The target is a SnoaL-like domain-containing protein from Acinetobacter.

Target sequence: MTLTDIAICFSTGQFSRIQQHFSETITWEIVGEQRLSGFDQVLKHCQSIEHYFTTVPHEFHIQAIHETGHHVIVQGEAQFHDAKQTSRISACDVYTFNTLIQLVQIQSYCISIQ

Starting nanobody binder, numbered sequentially along the chain: DVQLVESGGGLVQPGGSLRLSCAASGFTDSIDIMSWFRQAPGKEREFIGAIEVFSGGTYYAVSEKGRFTISRDNSKNTLYLQMNSLRPEDTAVYYCAARALTYDGGTYKLGFYWGQGTLVTVSS

Backbone model:
Amino acid sequence: MTLTDIAICFSTGQFSRIQQHFSETITWEIVGEQRLSGFDQVLKHCQSIEHYFTTVPHEFHIQAIHETGHHVIVQGEAQFHDAKQTSRISACDVYTFNTLIQLVQIQSYCISIQ
Amino acid sequence: DVQLVESGGGLVQPGGSLRLSCAASGFTDSIDIMSWFRQAPGKEREFIGAIEVFSGGTYYAVSEKGRFTISRDNSKNTLYLQMNSLRPEDTAVYYCAARALTYDGGTYKLGFYWGQGTLVTVSS
């Protein structure tokens, strides 16, 4: 898998395909909301998201992907259809990799759209 | 795109069993979750269970209590729902769904694809 393939999988919630690429020191900051540090915390949060995704229809449309060096940026929009409400989120995820193609840092900027 | 076709629905007596099939075709390599839902008349669509394509992990709605089993034939991209000990309240249209990452005019989209449904009627 390329750096971009890993980033796409993470942004779209396909975590079981890519969790072997998580570094032991991986961090995930959901900016303004939560910071997860280390493999166990990040994996556990990914698993909770996967559980939600199995029961709630959703979609994620990637609008742009930017690659530079060991960084990938994924911009997109998510929609979640929970009960009778549809939530829209504008997302920008910034991924940093080490030289072994392991994911070491994730910064997520998620903004609700009304 | 991904196309899903359910089959195996029909009339069955209470206490009986039925096996539903869902054949996936089109761009199936990017499917990562396949699921069963049902919708009884006048009710919201209800999650039954799902299988993760790459891990084989299965998830079931708590209400099913082991009466239903989800399986998948990897070689045919076919999802199955084995339903046992059927009750009249199991009467519904049963839908197959798949989550897939697709390419649409220069960008990627992750989304759910749905079959047209197959009717299961449980009555004496």

The structures here are modeled, and every effect on binding is a prediction drawn from them, not a measurement.

## Trial 1: G57K/F112W

Binder G57, in CDR2, has no lasting target contact, while F112, in CDR3, rests against target P57 and H58. What does G57K/F112W do to affinity?

Result: Predicted affinity is about the same, so the starting design remains the parent sequence, the running best used for comparison. Binder K57 finds no steady partner. W112 keeps the old ring's contacts and adds a hydrogen bond to target H58, with no evident net benefit.

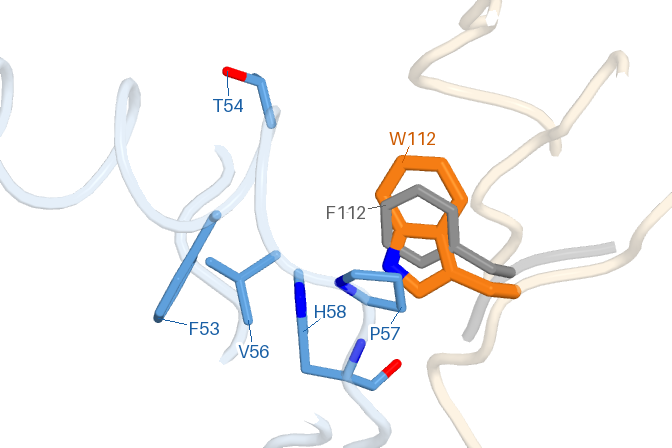
F112W beside target F53, T54, V56, P57 and H58, with the old side chain gray, the new one orange and target residues blue. In every panel, a dashed line is a polar contact in that particular model; the text counts only contacts that most of the models share.

## Trial 2: L110D

Binder L110, in CDR3, lies against target T12 and shares a backbone hydrogen bond with target F60. Would L110D make the complex more or less stable?

Result: Far less stable, by prediction, and the parent sequence stands. The binder cannot be placed with confidence, so its new contacts are unknown. Burying a charged carboxylate in place of leucine is probably costly.

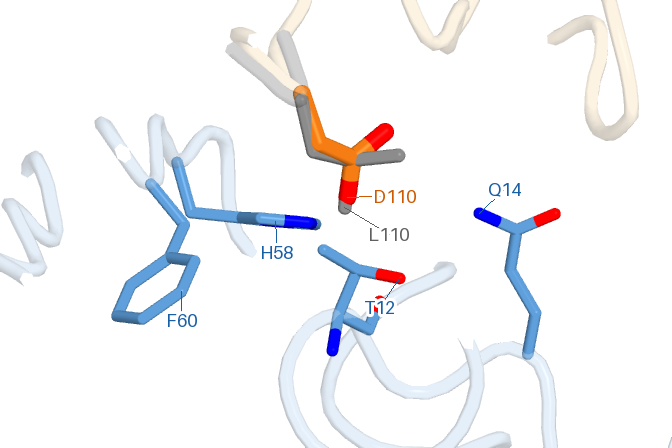
L110D with target T12, Q14, H58 and F60.

## Trial 3: L101Q

Binder L101, in CDR3, only grazes target I8, T12 and Q14. How does L101Q affect the favorability of binding?

Result: Modeled binding is essentially unaffected, and the swap is set aside. Q101 brushes target Q14 and R17, and nearby CDR3 contacts shift. Such a peripheral leucine seems to contribute little.

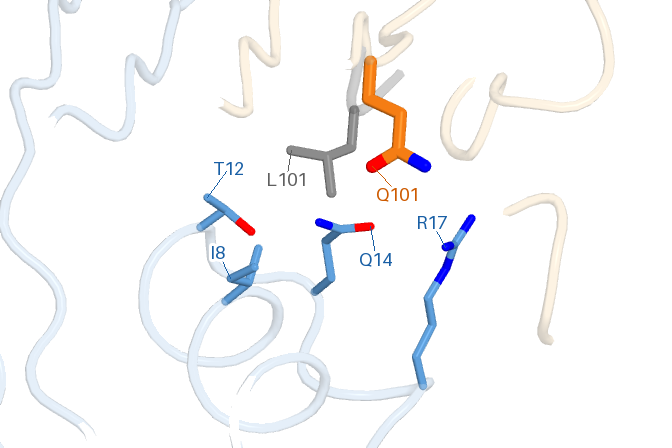
L101Q with target I8, T12, Q14 and R17.

## Trial 4: G57K/D104R

Neither binder G57 nor D104, in CDR3, touches the target consistently. Is G57K/D104R a help, a hindrance or neither?

Result: A predicted help, and both swaps enter the parent sequence. Neither new side chain settles on the target, but binder R99 gains a hydrogen bond to the backbone of target T12, and binder L110 meets target F60. Added positive charge or a shifted loop may be responsible. G57K did not help alongside F112W, which hints at D104R without isolating it.

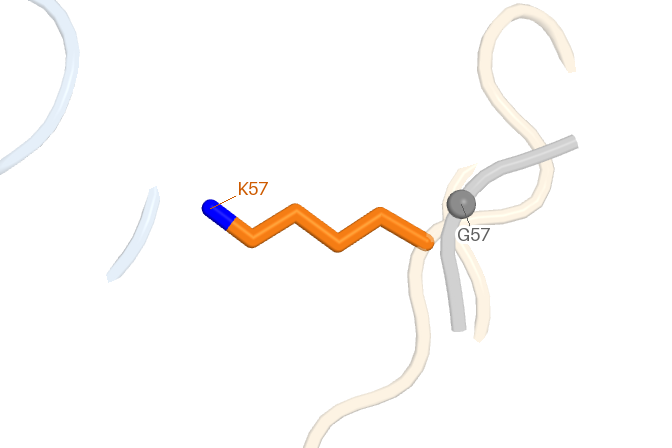
G57K, with no target residue close enough to draw.

## Trial 5: E52H

Binder E52, in CDR2, sits near target E50, another negative charge. What does E52H do to affinity?

Result: It raises predicted affinity and joins the parent sequence. H52 lies against target E50 and hydrogen-bonds to target T54. Binder Y59 also gains a hydrogen bond to target E50, though binder I33 eases away from target T54. The likely benefit is replacing repulsion with a mostly neutral ring able to form hydrogen bonds.

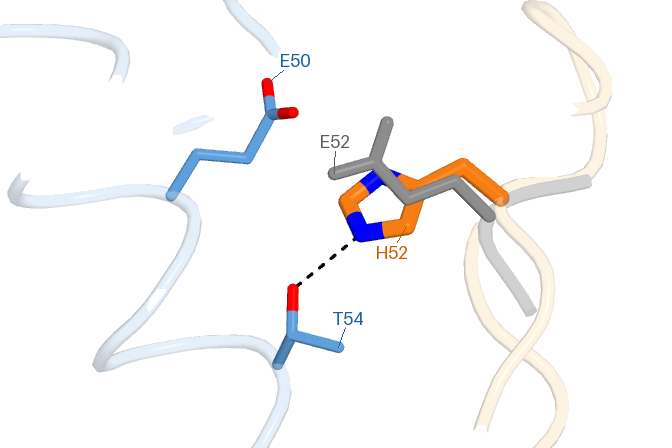
E52H with target E50 and T54.

## Trial 6: S55R/L110Y

Binder S55, in CDR2, skims target S16, while binder L110 nestles against target T12 and F60. Would S55R/L110Y make the complex more or less stable?

Result: The modeled complex is far less stable, and neither swap is kept. R55 reaches target S16 more fully. Y110 retains target T12 and the backbone bond to F60, but its side chain leaves F60 for target Q14. Tyrosine may be too bulky for the leucine's site, although arginine near target R17 could also hurt.

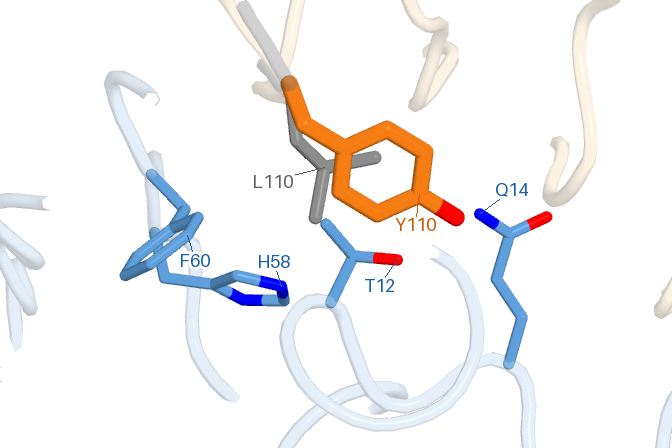
L110Y with target T12, Q14, H58 and F60.

## Trial 7: D32N/T102L

Binder D32, in CDR1, leans on target Q14, and binder T102, in CDR3, has no regular partner. How does D32N/T102L affect the favorability of binding?

Result: Predicted favorability goes up, and both swaps pass into the parent sequence. N32 still meets target Q14 and L102 remains unengaged, so the contacts do not explain the gain. A neutral amide may suit that glutamine, but neither swap can be credited alone.

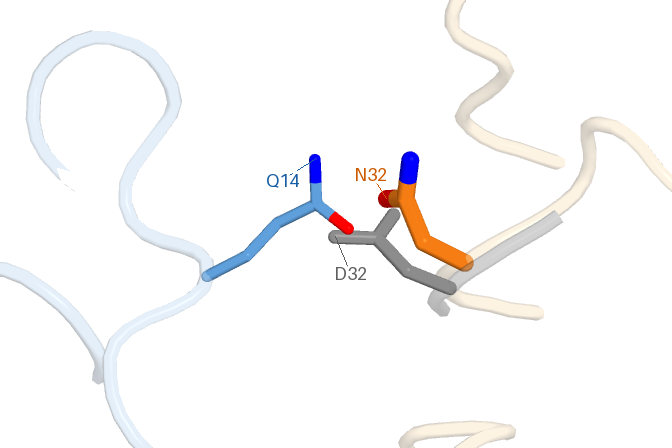
D32N with target Q14.

## Trial 8: F54K/S55N

In the binder's CDR2, F54 covers target S16 and R17, and S55 just reaches S16. Is F54K/S55N a help, a hindrance or neither?

Result: A large predicted hindrance, so the parent sequence stays. Neither K54 nor N55 holds on to the target. An aromatic ring can lie along an arginine, whereas lysine would tend to repel target R17. That is a plausible cause, though S55N may contribute.

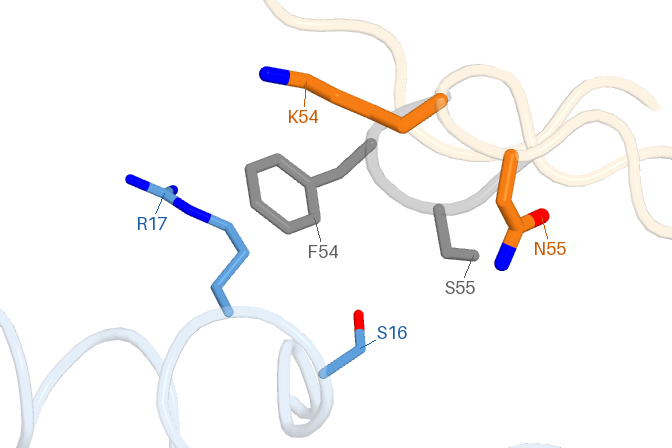
F54K/S55N with target S16 and R17.

## Trial 9: A50T/L110V

Binder A50, in CDR2, lightly contacts target T54, and binder L110 fits against target T12 and F60. What does A50T/L110V do to affinity?

Result: It sharply reduces predicted affinity and is dropped. T50 presses on target T54, and V110 keeps the leucine's partners, so these contacts do not explain the loss. Elsewhere, binder N32, F37 and E44 part from target Q14, P57 and A83, respectively. Either branched side chain might change how the binder sits.

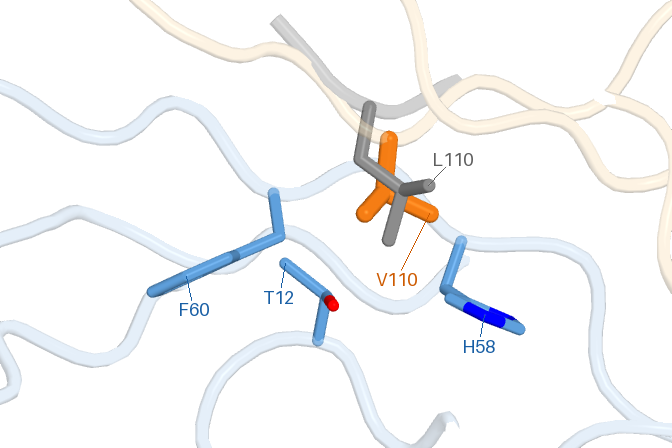
L110V with target T12, H58 and F60.

## Trial 10: R99N

Binder R99, in CDR3, lies along target H58 and hydrogen-bonds both to it and to the backbone of target T12. Would R99N make the complex more or less stable?

Result: About equally stable in the model, leaving the parent sequence unchanged. N99 bonds to the backbone of target H58, and binder N32 gains a hydrogen bond to target Q14. These may offset the arginine's lost contacts.

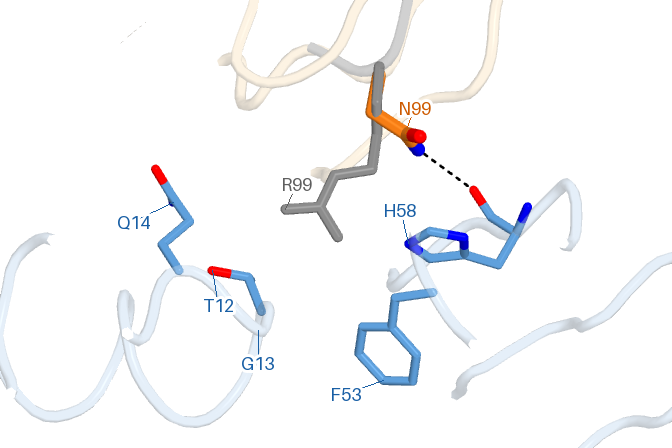
R99N with target T12, G13, Q14, F53 and H58.

## Trial 11: S35Q

Binder S35, in CDR1, makes only glancing contact with target T54. How does S35Q affect the favorability of binding?

Result: Computed favorability falls steeply, and serine stays. Q35 hydrogen-bonds to the backbone of target T54, and binder E44 gains a salt bridge to target K84. However, binder Y59 and F112 lose target H51 and H58, respectively, and binder R99 trades the backbone of target T12 for that of F53. The longer side chain may wedge the surfaces out of alignment.

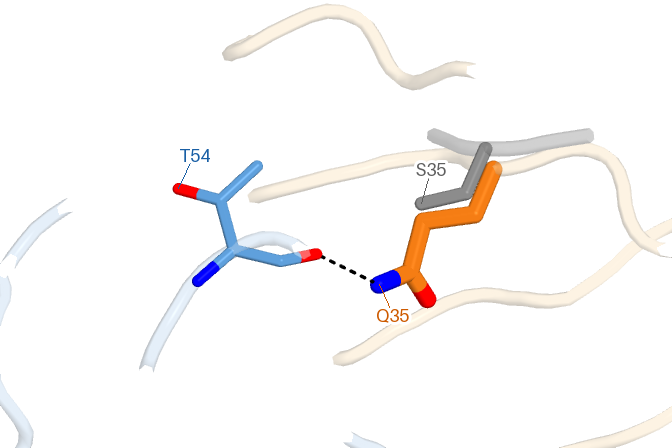
S35Q with target T54.

## Trial 12: L101H/Y108I

Binder L101 grazes target I8, T12 and Q14. Binder Y108, also in CDR3, spans target I8, I62 and I65 and pairs its backbone with I62. Is L101H/Y108I a help, a hindrance or neither?

Result: A major predicted hindrance, and neither swap is retained. H101 has no lasting contact. I108 keeps its hold on target I62 but loses I8 and I65, and binder T107 loses its bond to the I62 backbone. Since position 101 tolerates glutamine, the missing aromatic ring over this hydrophobic patch is the likelier cause.

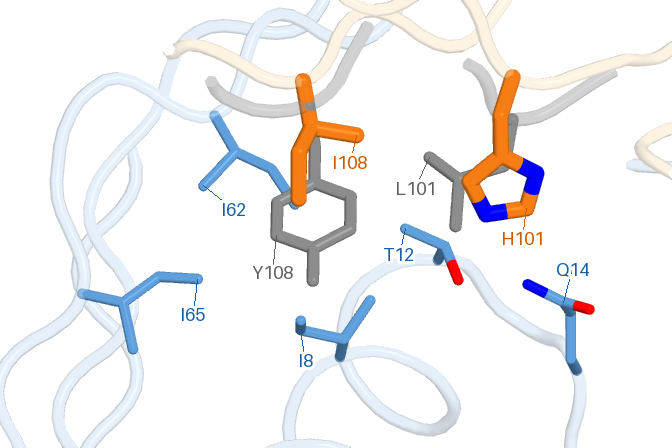
L101H/Y108I with target I8, T12, Q14, I62 and I65.

## Trial 13: F54A/R99Q

Binder F54 rests on target S16 and R17, while binder R99 links target T12 and H58. What does F54A/R99Q do to affinity?

Result: It greatly reduces expected affinity, so the parent sequence holds. A54 no longer engages the target, and Q99 keeps only a hydrogen bond to target H58. Because R99N is tolerated, suspicion falls on losing the ring, although glutamine at 99 is not tested alone.

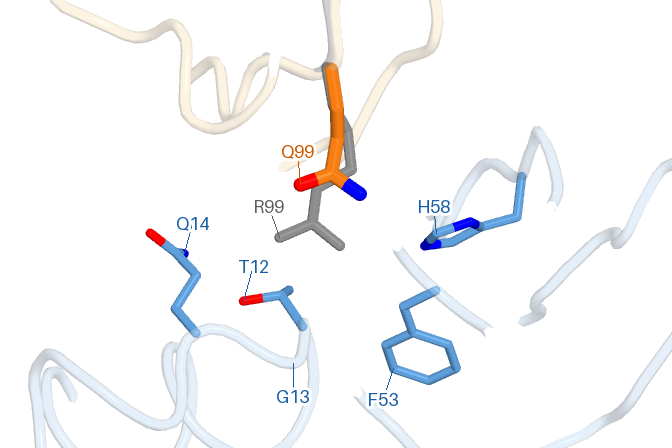
R99Q with target T12, G13, Q14, F53 and H58.

## Trial 14: N32T/F54D

Binder N32 contacts target Q14, and binder F54 contacts target S16 and R17. Would N32T/F54D make the complex more or less stable?

Result: Less stable, as modeled, and the pair is set aside. T32 keeps target Q14, while D54 keeps target R17 but loses S16. Aspartate's charge may partly compensate for the missing ring, though no salt bridge appears and T32 may share the cost.

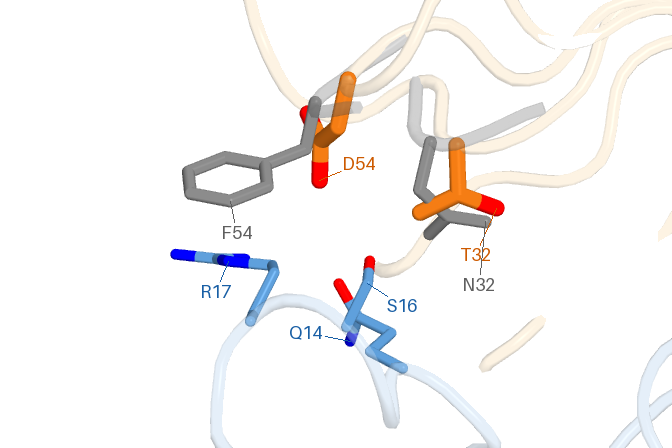
N32T/F54D with target Q14, S16 and R17.

## Trial 15: I33A/F54D

Binder I33, in CDR1, brushes target F53 and T54, and binder F54 covers target S16 and R17. How does I33A/F54D affect the favorability of binding?

Result: Predicted favorability goes down, and the parent sequence remains. A33 only skims target T54, and D54 again retains just target R17. Binder N32 and F47 lose target Q14 and T54, respectively. A similar decline in both pairs containing F54D suggests that aspartate cannot fully replace the ring.

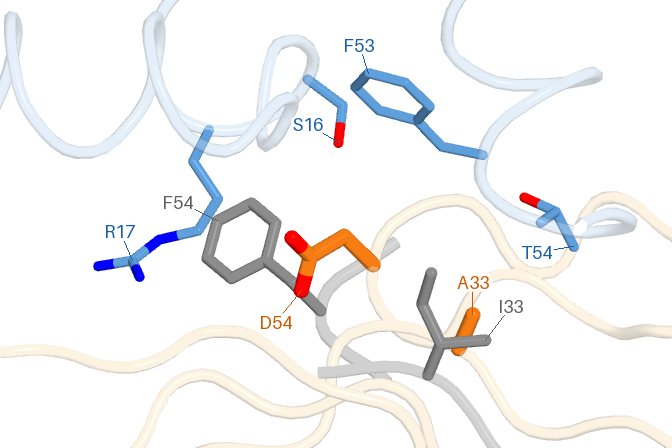
I33A/F54D with target S16, R17, F53 and T54.

## Trial 16: N32S

Binder N32 sits against target Q14. Is N32S a help, a hindrance or neither?

Result: A predicted hindrance, so asparagine stays. S32 scarcely reaches target Q14, suggesting that this position needs enough side chain to maintain the contact.

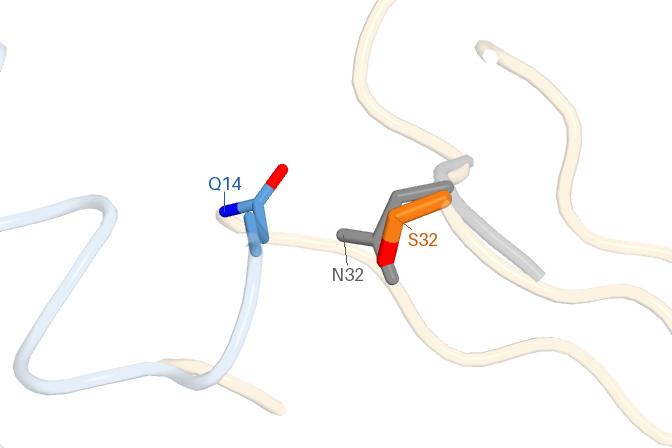
N32S with target Q14.

## Trial 17: Y59A/F112W

Binder Y59, in CDR2, lies across target E50, H51 and T54 and hydrogen-bonds to E50. Binder F112 meets target P57 and H58. What does Y59A/F112W do to affinity?

Result: It strongly reduces predicted affinity, and neither swap is kept. A59 retains only a faint contact with target T54, while W112 keeps both partners and again bonds to target H58. F112W is tolerated in trial 1, so losing the tyrosine's ring and hydroxyl is the probable cause.

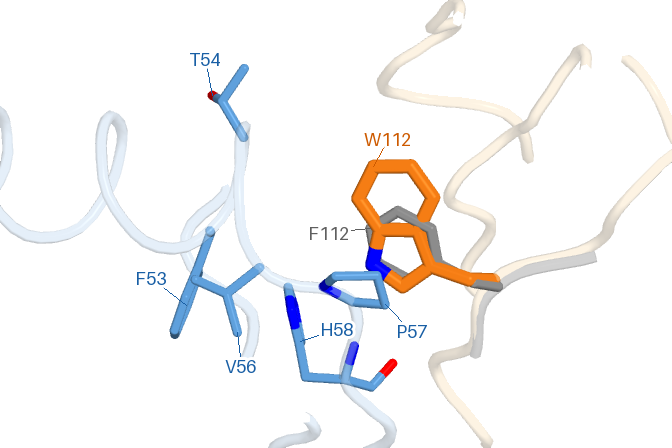
F112W with target F53, T54, V56, P57 and H58.

## What the predictions favor

The best design is the parent sequence from trial 7, carrying D32N/E52H/G57K/T102L/D104R. It is predicted to bind far better than the start, with a confidently modeled interface.

Final sequence: DVQLVESGGGLVQPGGSLRLSCAASGFTDSINIMSWFRQAPGKEREFIGAIHVFSGKTYYAVSEKGRFTISRDNSKNTLYLQMNSLRPEDTAVYYCAARALLYRGGTYKLGFYWGQGTLVTVSS

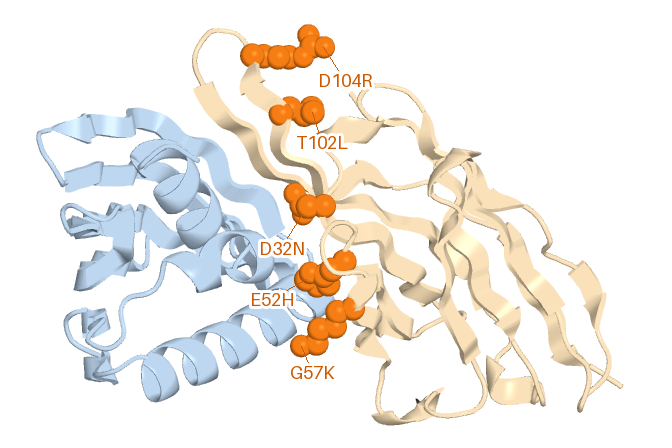
The whole final complex, with the target pale blue, the binder pale orange and side chains that differ from the start as orange spheres.

The predictions favor a CDR3 that pairs its backbone with the target strand at F60 and I62. Binder position 108 appears to need an aromatic ring spanning target I8, I62 and I65, and position 110 a leucine against target T12 and F60. Binder 112 accepts phenylalanine or, apparently, tryptophan beside target P57 and H58, and 99 accepts arginine or asparagine as a hydrogen-bonding partner. Binder framework residues F37, F47 and W114 add aromatic contacts around target T54, T55 and P57.

Near target E50, the models favor histidine at binder 52 and tyrosine at 59. Binder K57 also forms a salt bridge with E50 in the final complex, though its own contribution is not isolated. Target S16 and R17 are best matched by phenylalanine at binder 54, and target Q14 by asparagine at binder 32.

In the binder, the predictions argue against an acid at 52 or 110, glutamine in place of the small S35, and serine at 32. Paired swaps also caution against removing the rings at 54, 59 and 108 or resizing L110. An added hydrogen bond does not ensure better predicted binding, especially when surrounding contacts are disturbed.